# Antibody mutations against a RES domain-containing protein

Target, a RES domain-containing protein: MAIIYQASNFGDADLRVALVERGMADLLVHRVAARGLAHGDALWYSTRHREDASVRVFFVSPGMAQLKIFFVPNQDEAGWQRPRPPAIHLR

Starting antibody Fv, numbered sequentially along each chain: VH: QVQLQQPGAELVKPGASVKLSCKASGYTSTSYVFHWVKQRPGRGLEWIGRINPKSAFTAYNEKFKSKATLQVDKPSSTAYMQLSSLTSEDSAVYYCARQETETPTGNLYWGQGTTLTVSS VL: QAVVTQESALTTSPGETVTLTCRSSTGAVTEGNLANWVQEKPDHLFTGLIGGTSNRVPGVPARFSGSLIGDKAALTITGGQTEDEAIYFCALEVYLALVFGGGTKLTVL

Predicted starting complex, target first:
């Protein structure tokens, strides 16, 4: 499950992410309201508690990012826009 | 100065499991990850995976996902890699490397490597 | 699958400047790839030289420098010395993976 904590710096993060235009995104992300809905890589549940998170994410410029995303309003729009990169499992 | 201590050699039989250790010392950084790397003659360096000891977050090379399990013991500053269902293809030198993550430097500090021999 | 490519071998002489390069199959190398340069000497002695493209690891001689040149990461040895004869690997972060090049054998004659 993608349980996301937003880190405040490089040292607190597992993954550097950039918010980009839809056409530039590697992954289209839908934010869900409950932890139990955050299946796979593209459905994210945000937590304020780093100890509950599966991934700590730090938002950076596109040039520093490991993953580029765009938030989408509907779950059926969410998903990888490129072949899923090896070693990225947000669950 | 950062130092990573690994056992020099391990001899194991096919089908067994082994747990390789990497003890870190001499560092002042509070944010770091451990990487594990496999080296065989003619095969170059293969990244196995990484573990963040603060969060327990792991990422694996897909090739090693069913072979390797990464763990850390924070009190002793020791990283572990367990290799399962050993075959002769697992005979290699295995390095741990500690990467600083406080800033976008990503500096690597290397262990001396453990030579694993899988033999009947 | 990302492939990182380096020169297989280079020859230099004491006092000369040599530049090693590191290219990614996924595109231009950027600061986000956190390019690392690692020296391997006999008996599997690995020493980190450069991290984050250009940040010298503490204790590494000032003759080693890192940069981006065009689409590639580069390691420059300014005024090379005989003890610099070694194999040099670059490593690039591609997503969460650390992808190594094949290594450059540097001979100092």
């Amino acid at each position: 499950m993608a349980i996301i904590y937003q880190a405040s710096n490089f040292g607190d993060a597992d993954l550097r992410v950039a918010l980009v235009e839809r056409g530039m995104a590697d992954l289209l992300v839908h934010r869900v309201a409950a932890r139990g809905l955050a299946h796979g890589d593209a459905l994210w549940y945000s937590t304020r508690h780093r100890e509950d998170a599966s991934v700590r994410v730090f938002f950076v410029s596109p040039g520093m990012a490991q993953l580029k995303i765009f938030f989408v309003p509907n779950q059926d729009e969410a998903g990888w826009q490129r072949p899923r990169p090896p070693a990225i499992h947000l669950r | 100065q950062v130092q990573l201590q690994q056992p020099g050699a391990e001899l194991v039989k096919p089908g067994a499991s082994v747990k390789l250790s990497c003890k870190a010392s001499g560092y002042t950084s509070t944010s770091y990850v451990f990487h594990w790397v496999k080296q065989r003659p003619g095969r170059g360096l293969e990244w196995i995976g990484r573990i963040n000891p603060k969060s327990a977050f792991t990422a694996y090379n897909e090739k090693f996902k069913s072979k390797a399990t990464l763990q850390v013991d924070k009190p002793s500053s020791t990283a572990y890699m367990q290799l399962s269902s050993l075959t002769s293809e697992d005979s290699a030198v295995y390095y741990c490397a500690r990467q600083e993550t406080e800033t976008p430097t990503g500096n690597l500090y290397w262990g001396q490597g453990t030579t694993l021999t899988v033999s009947s | 699958q990302a492939v990182v490519t380096q020169e297989s071998a280079l020859t230099t002489s004491p006092g000369e400047t040599v530049t090693l390069t590191c290219r990614s199959s996924t595109g231009a190398v950027t600061e986000g790839n956190l390019a690392n340069w690692v020296q391997e000497k006999p008996d599997h002695l690995f020493t980190g030289l450069i991290g984050g493209t250009s940040n010298r690891v503490p204790g590494v001689p000032a003759r080693f420098s890192g940069s981006l040149i065009g689409d590639k990461a580069a390691l420059t040895i300014t005024g090379g010395q005989t003890e610099d004869e070694a194999i040099y690997f670059c490593a690039l972060e591609v997503y969460l993976a650390l992808v190594f090049g094949g290594g450059t054998k540097l001979t100092v004659l």

All structures and binding effects here are computed predictions that experiments have yet to confirm.

## Design 1

How does heavy-chain R50L + E102Q with light-chain E31W compare with the parent, the best design so far?

Prediction: It ranks far lower, and the starting design stays the parent. The original residues only graze the target: heavy-chain R50 at Q66, heavy-chain E102 at F10 and G11, and light-chain E31 at G63 and M64. Yet the mutant has no reliable modelled pose. Such faint contacts do not explain the loss, and no single mutation can be blamed.

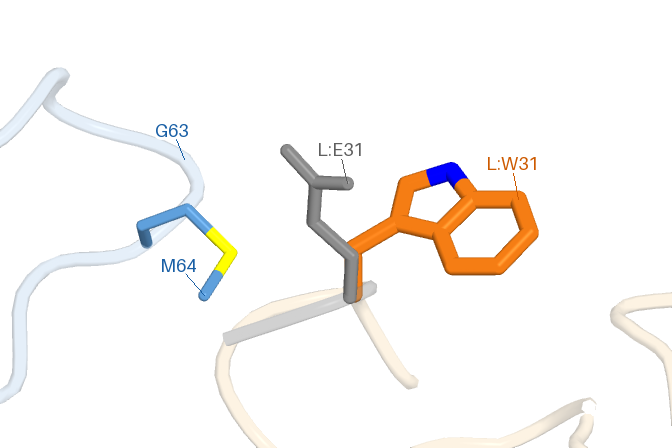
Light-chain E31W overlaid on the parent's pose near target G63 and M64, with the old side chain gray, the new one orange and target residues blue. Dashes in these pictures mark polar contacts in a single prediction; a bond that most other predictions lack is treated as absent in the text.

## Design 2

What does light-chain L34M do in CDR-L1?

Prediction: It ranks about level with the parent, which is kept. Leucine rests against target R16, while the more flexible methionine only brushes R16 and M64. Close packing here appears to matter little.

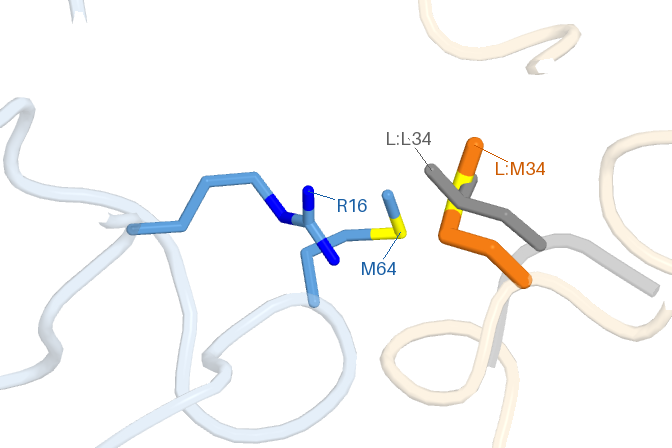
Light-chain L34M beside target R16 and M64.

## Design 3

What follows from heavy-chain F57S in CDR-H2?

Prediction: The mutation is computed to be strongly unfavorable and is dropped. The parent's phenylalanine lies against target D14 and V55, but with serine the complex cannot be modelled with confidence. A small polar side chain probably cannot replace the ring's broad packing surface.

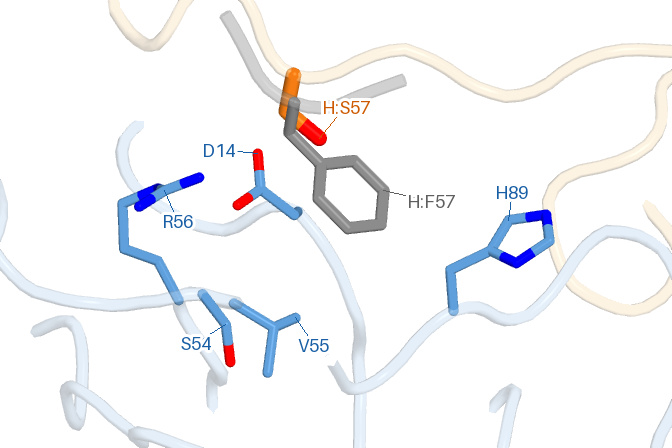
Heavy-chain F57S with target D14, V55 and R56.

## Design 4

How does light-chain L96K in CDR-L3 fare?

Prediction: This design ranks far below the parent and is set aside. Leucine nestles against a nonpolar patch formed by target L15, A87 and I88. Lysine yields no dependable pose, plausibly because burying a charge among those residues costs it favorable contact with water.

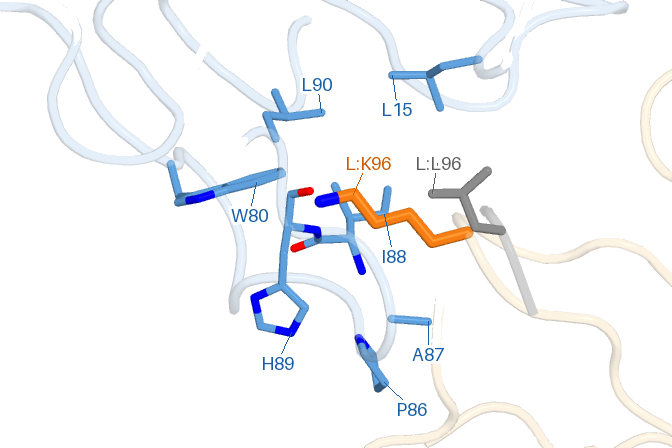
Light-chain L96K overlaid on the parent's pose near target L15, A87 and I88.

## Design 5

What is the effect of heavy-chain S31G in CDR-H1?

Prediction: It ranks lower, so serine stays. S31 sits against target G11 and hydrogen-bonds to its backbone, whereas glycine makes no lasting contact. Even this small side chain seems to help hold the loop against the target.

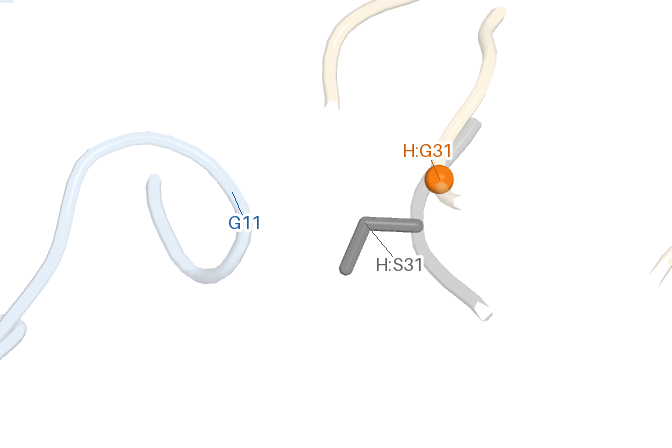
Heavy-chain S31G next to target G11.

## Design 6

Where does heavy-chain F57L rank?

Prediction: It ranks lower than the parent and is discarded, though the drop is smaller than with serine. Leucine still packs against target D14 but loses V55. Hydrophobicity alone appears insufficient, and the reach and flat face of an aromatic ring probably fit this surface better.

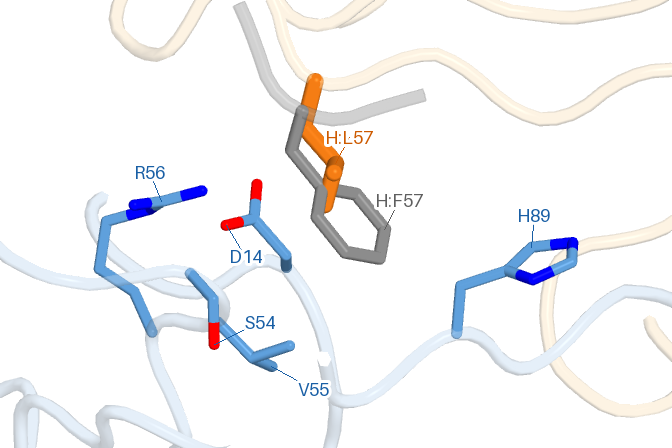
Heavy-chain F57L with target D14, V55 and R56.

## Design 7

What happens with heavy-chain T101N + P104Y in CDR-H3 and light-chain G32Y in CDR-L1?

Prediction: The combination is computed to be unfavorable, and the parent stands. Heavy-chain N101 touches target F10 but loses threonine's backbone hydrogen bond with G11. Heavy-chain Y104 extends proline's contact with target F10 to R16 and M64. Light-chain Y32 lies against target G63 and M64, giving up glycine's backbone bonds to R16 and G63.

Hydrogen bonds from light-chain T30 to target G63 and light-chain Y95 to target Q66 also disappear. The added packing may not repay the lost backbone bonds, though each mutation's share is unknown.

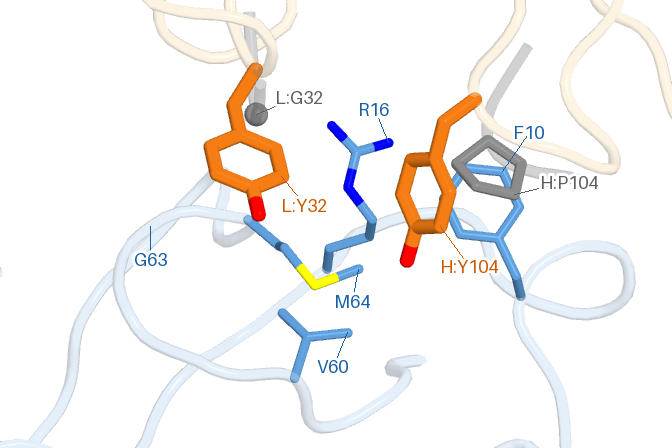
Heavy-chain P104Y and light-chain G32Y near target F10, R16, G63 and M64.

## Design 8

How does light-chain Y95R in CDR-L3 compare with the parent?

Prediction: It ranks much lower and is not retained. Tyrosine packs against target Q66, P85 and I88, and its backbone hydrogen-bonds to Q66. With arginine, the binding pose is uncertain. A flexible, charged chain is probably a poor substitute for a ring against proline and isoleucine.

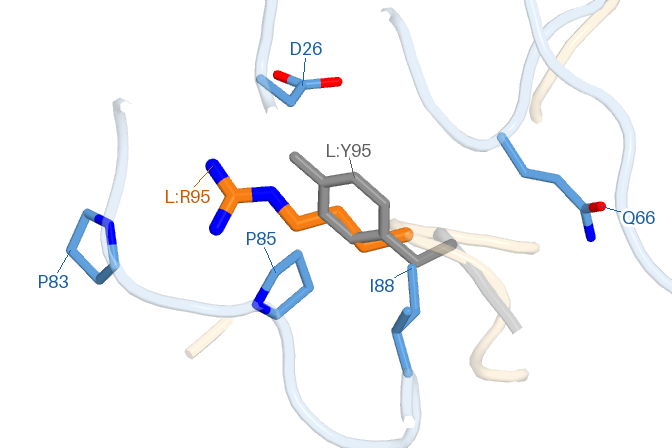
Light-chain Y95R overlaid on the parent's pose near target D26, Q66, P85 and I88.

## Design 9

What comes of heavy-chain P104I with light-chain G32H + Y95W?

Prediction: The set is computed to be highly unfavorable, leaving the parent in place. In the parent, heavy-chain P104 meets target F10, light-chain G32 bonds through its backbone to target R16 and G63, and light-chain Y95 covers target Q66, P85 and I88. The mutant finds no convincing pose. Replacing proline and glycine could reshape the loops, and tryptophan could crowd its site, but these causes cannot be separated.

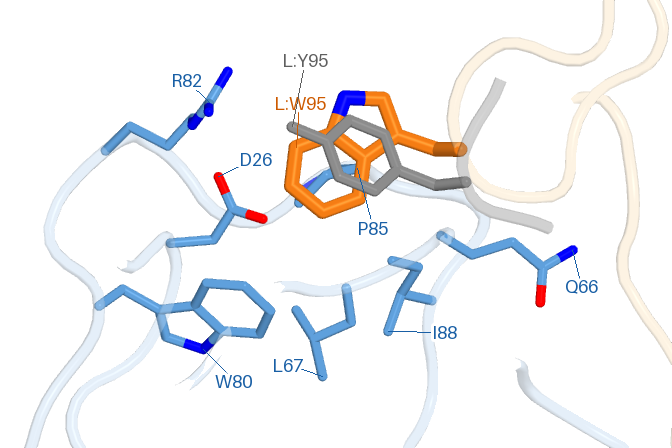
Light-chain Y95W among target Q66, R82, P85 and I88.

## Design 10

How does heavy-chain S31L with light-chain T30H + E31Q perform?

Prediction: This design ranks lower and is not carried forward. Heavy-chain L31 still touches target G11 but lacks serine's hydrogen bond. Light-chain H30 preserves threonine's bond to the target G63 backbone, and light-chain Q31 remains as peripheral as the glutamate was.

Elsewhere, heavy-chain K54 gains a salt bridge with target D12, and light-chain L34 leaves target R16. Losing the serine hydroxyl is a plausible cause, consistent with design 5, but is not isolated here.

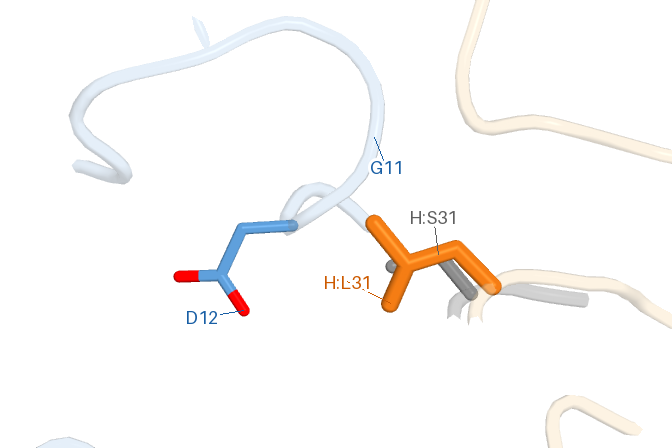
Heavy-chain S31L beside target G11 and D12.

## Design 11

What does heavy-chain F57Y do?

Prediction: It ranks higher and becomes the new parent. Tyrosine keeps the packing against target D14 and V55, and also reaches H89, touching it and hydrogen-bonding to its backbone. Adding a hydroxyl while preserving the ring probably explains the gain.

Other contacts shift too. Heavy-chain T58 bonds to target H89 through its backbone as heavy-chain K65 lets go, and heavy-chain A59 meets target A87. Light-chain Y95 trades its hydrogen bond with target Q66 for one with R82, and light-chain L34 loses its packing against target R16.

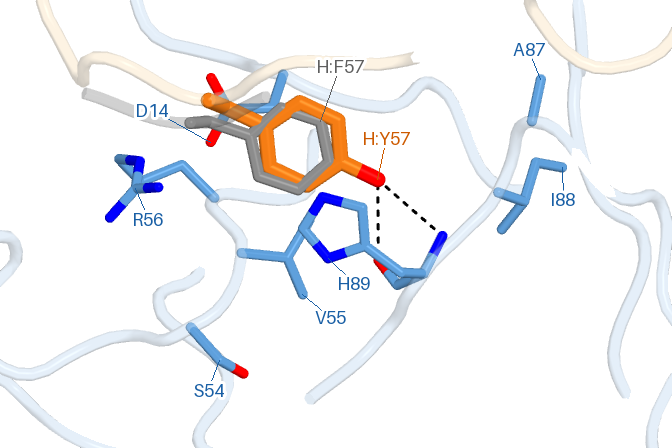
Heavy-chain F57Y with target D14, V55 and H89.

## Design 12

What results from heavy-chain N52R + Y57F with light-chain E93D?

Prediction: The combination is computed to be favorable and takes over as the parent. In CDR-H2, N52 only hydrogen-bonded to target D14. Arginine forms a salt bridge with D14, packs against D12 and A13, and bonds to the G11 and D12 backbone. Its length and positive charge seem suited to this acidic stretch, despite the like-charged target R56 nearby.

Heavy-chain F57 keeps target D14 and V55 but gives up H89, which bonds to heavy-chain K65 again. In CDR-L3, the shorter D93 loses glutamate's salt bridge with target R16, while keeping the hydrogen bond to Q66 and now packing against it. The arginine is an appealing explanation, but it is never tested alone.

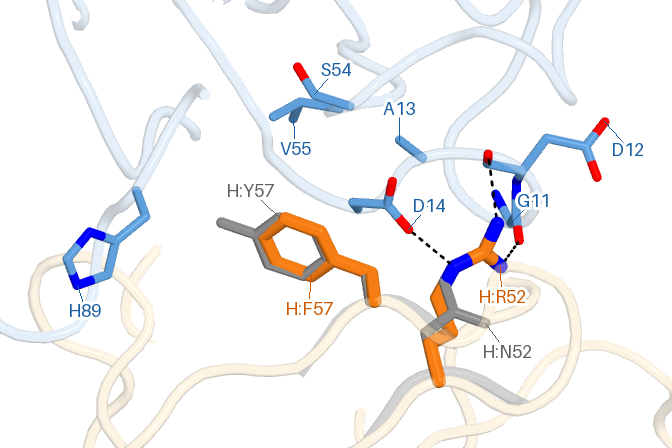
Heavy-chain Y57F and N52R with target G11, D12, A13, D14, V55 and H89.

## Design 13

How does light-chain D93N compare with the parent?

Prediction: It ranks far lower, so aspartate stays. D93 packs against and hydrogen-bonds to target Q66, while asparagine holds no consistent contact. The side chains are almost the same size, which suggests that the negative charge matters, perhaps by strengthening that bond or complementing nearby target R16.

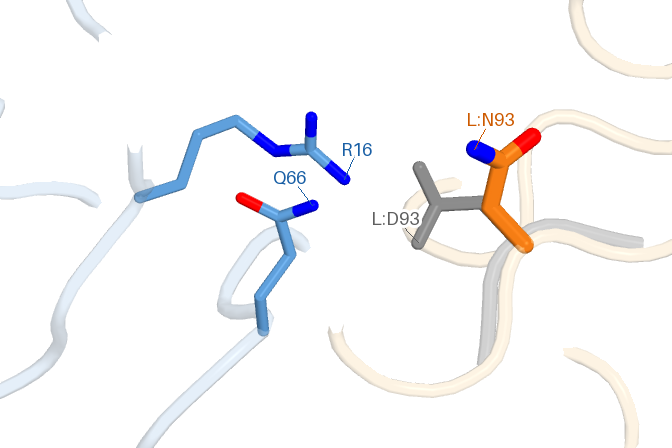
Light-chain D93N near target R16 and Q66.

## Design 14

What is the effect of light-chain T30Y in CDR-L1?

Prediction: The ranking is essentially unchanged, and the parent is kept. Threonine hydrogen-bonds to the target G63 backbone, whereas tyrosine lies against G63 and bonds to the A65 backbone. Light-chain Y95 gains contact with target R82 as light-chain L96 loses target A87. These exchanges appear to cancel out.

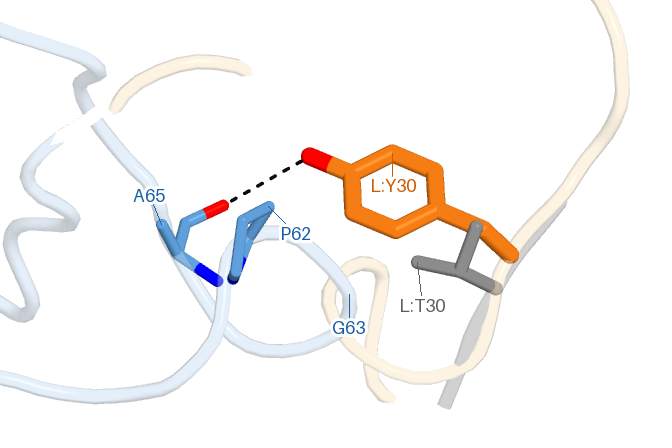
Light-chain T30Y beside target P62, G63 and A65.

## Design 15

Where does heavy-chain R52H with light-chain Y95K + A97T rank?

Prediction: It ranks far below the parent and is dropped, with no trustworthy pose. Histidine is shorter than arginine and mostly neutral, so it is unlikely to reproduce the contacts along target G11 to D14. Lysine replaces a tyrosine that, in this parent, hydrogen-bonds to target D26 and packs against D26, P85 and I88. Light-chain A97 only skims target A87. The changes at 52 and 95 are the likelier causes, though neither is isolated.

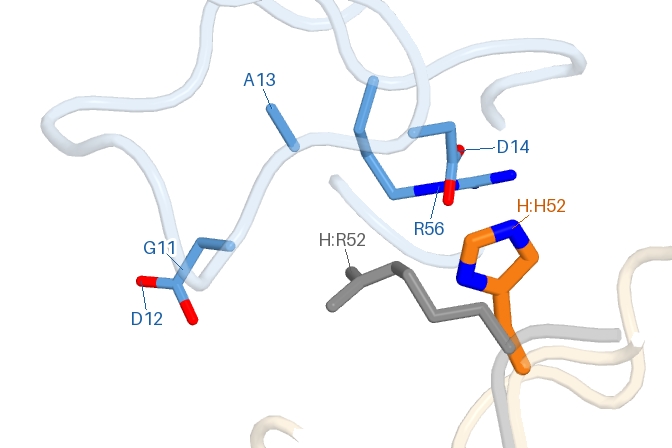
Heavy-chain R52H overlaid on the parent's pose near target G11, D12, D14 and R56.

## Design 16

What follows from heavy-chain S31A with light-chain G32N + L34I?

Prediction: These mutations are computed to be very unfavorable together and are not adopted. No well-defined pose emerges. Alanine lacks the hydroxyl available to bond with target G11, and asparagine may disturb light-chain G32's backbone bonds to target R16 and G63. Light-chain L34 has only marginal contact with target F10 and R16. Individual effects remain unresolved.

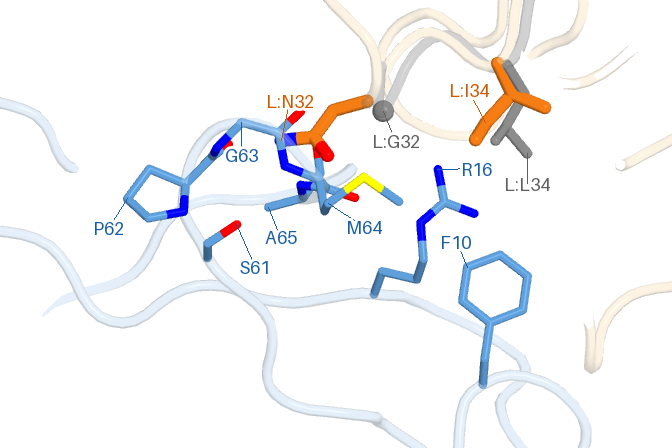
Light-chain G32N + L34I overlaid on the parent's pose near target F10, R16, G63 and M64.

## The best design and its lessons

Design 12 is the best overall and ranks far higher than the start, with a confidently predicted interface. Because heavy-chain position 57 returns to phenylalanine, its only net mutations are heavy-chain N52R and light-chain E93D.

Final sequence: VH: QVQLQQPGAELVKPGASVKLSCKASGYTSTSYVFHWVKQRPGRGLEWIGRIRPKSAFTAYNEKFKSKATLQVDKPSSTAYMQLSSLTSEDSAVYYCARQETETPTGNLYWGQGTTLTVSS VL: QAVVTQESALTTSPGETVTLTCRSSTGAVTEGNLANWVQEKPDHLFTGLIGGTSNRVPGVPARFSGSLIGDKAALTITGGQTEDEAIYFCALDVYLALVFGGGTKLTVL

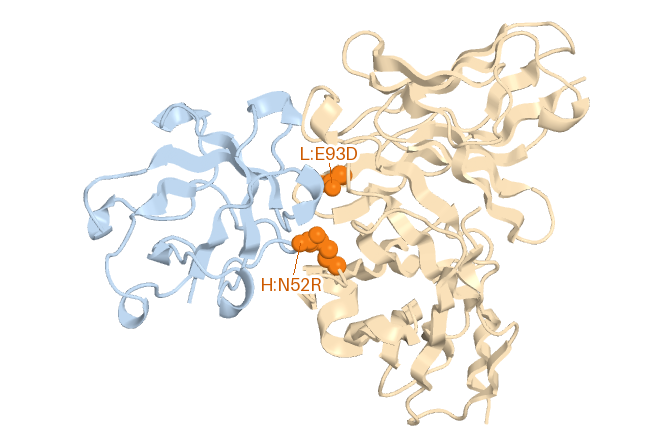
The final complex, with the target pale blue, the antibody pale orange and side chains that differ from the start as orange spheres.

On the heavy chain, the predictions favor an aromatic residue at 57 against target D14 and V55, with tyrosine ahead of phenylalanine when compared directly. They also favor serine at 31 beside target G11. Arginine at 52 complements the acidic stretch around target D12 and D14, although its support comes only from combined mutations.

On the light chain, they favor an acidic residue at 93 beside target Q66, tyrosine at 95 against target P85 and I88, and leucine at 96 against target L15, A87 and I88. Glycine at 32 seems worth keeping for its backbone bonds, though it is never changed alone. Position 30 tolerates tyrosine, and 34 tolerates methionine.

The predictions argue against smaller, nonaromatic residues at heavy-chain 57, removing the side chain at heavy-chain 31, neutralizing light-chain 93, and placing positive charges at light-chain 95 or 96.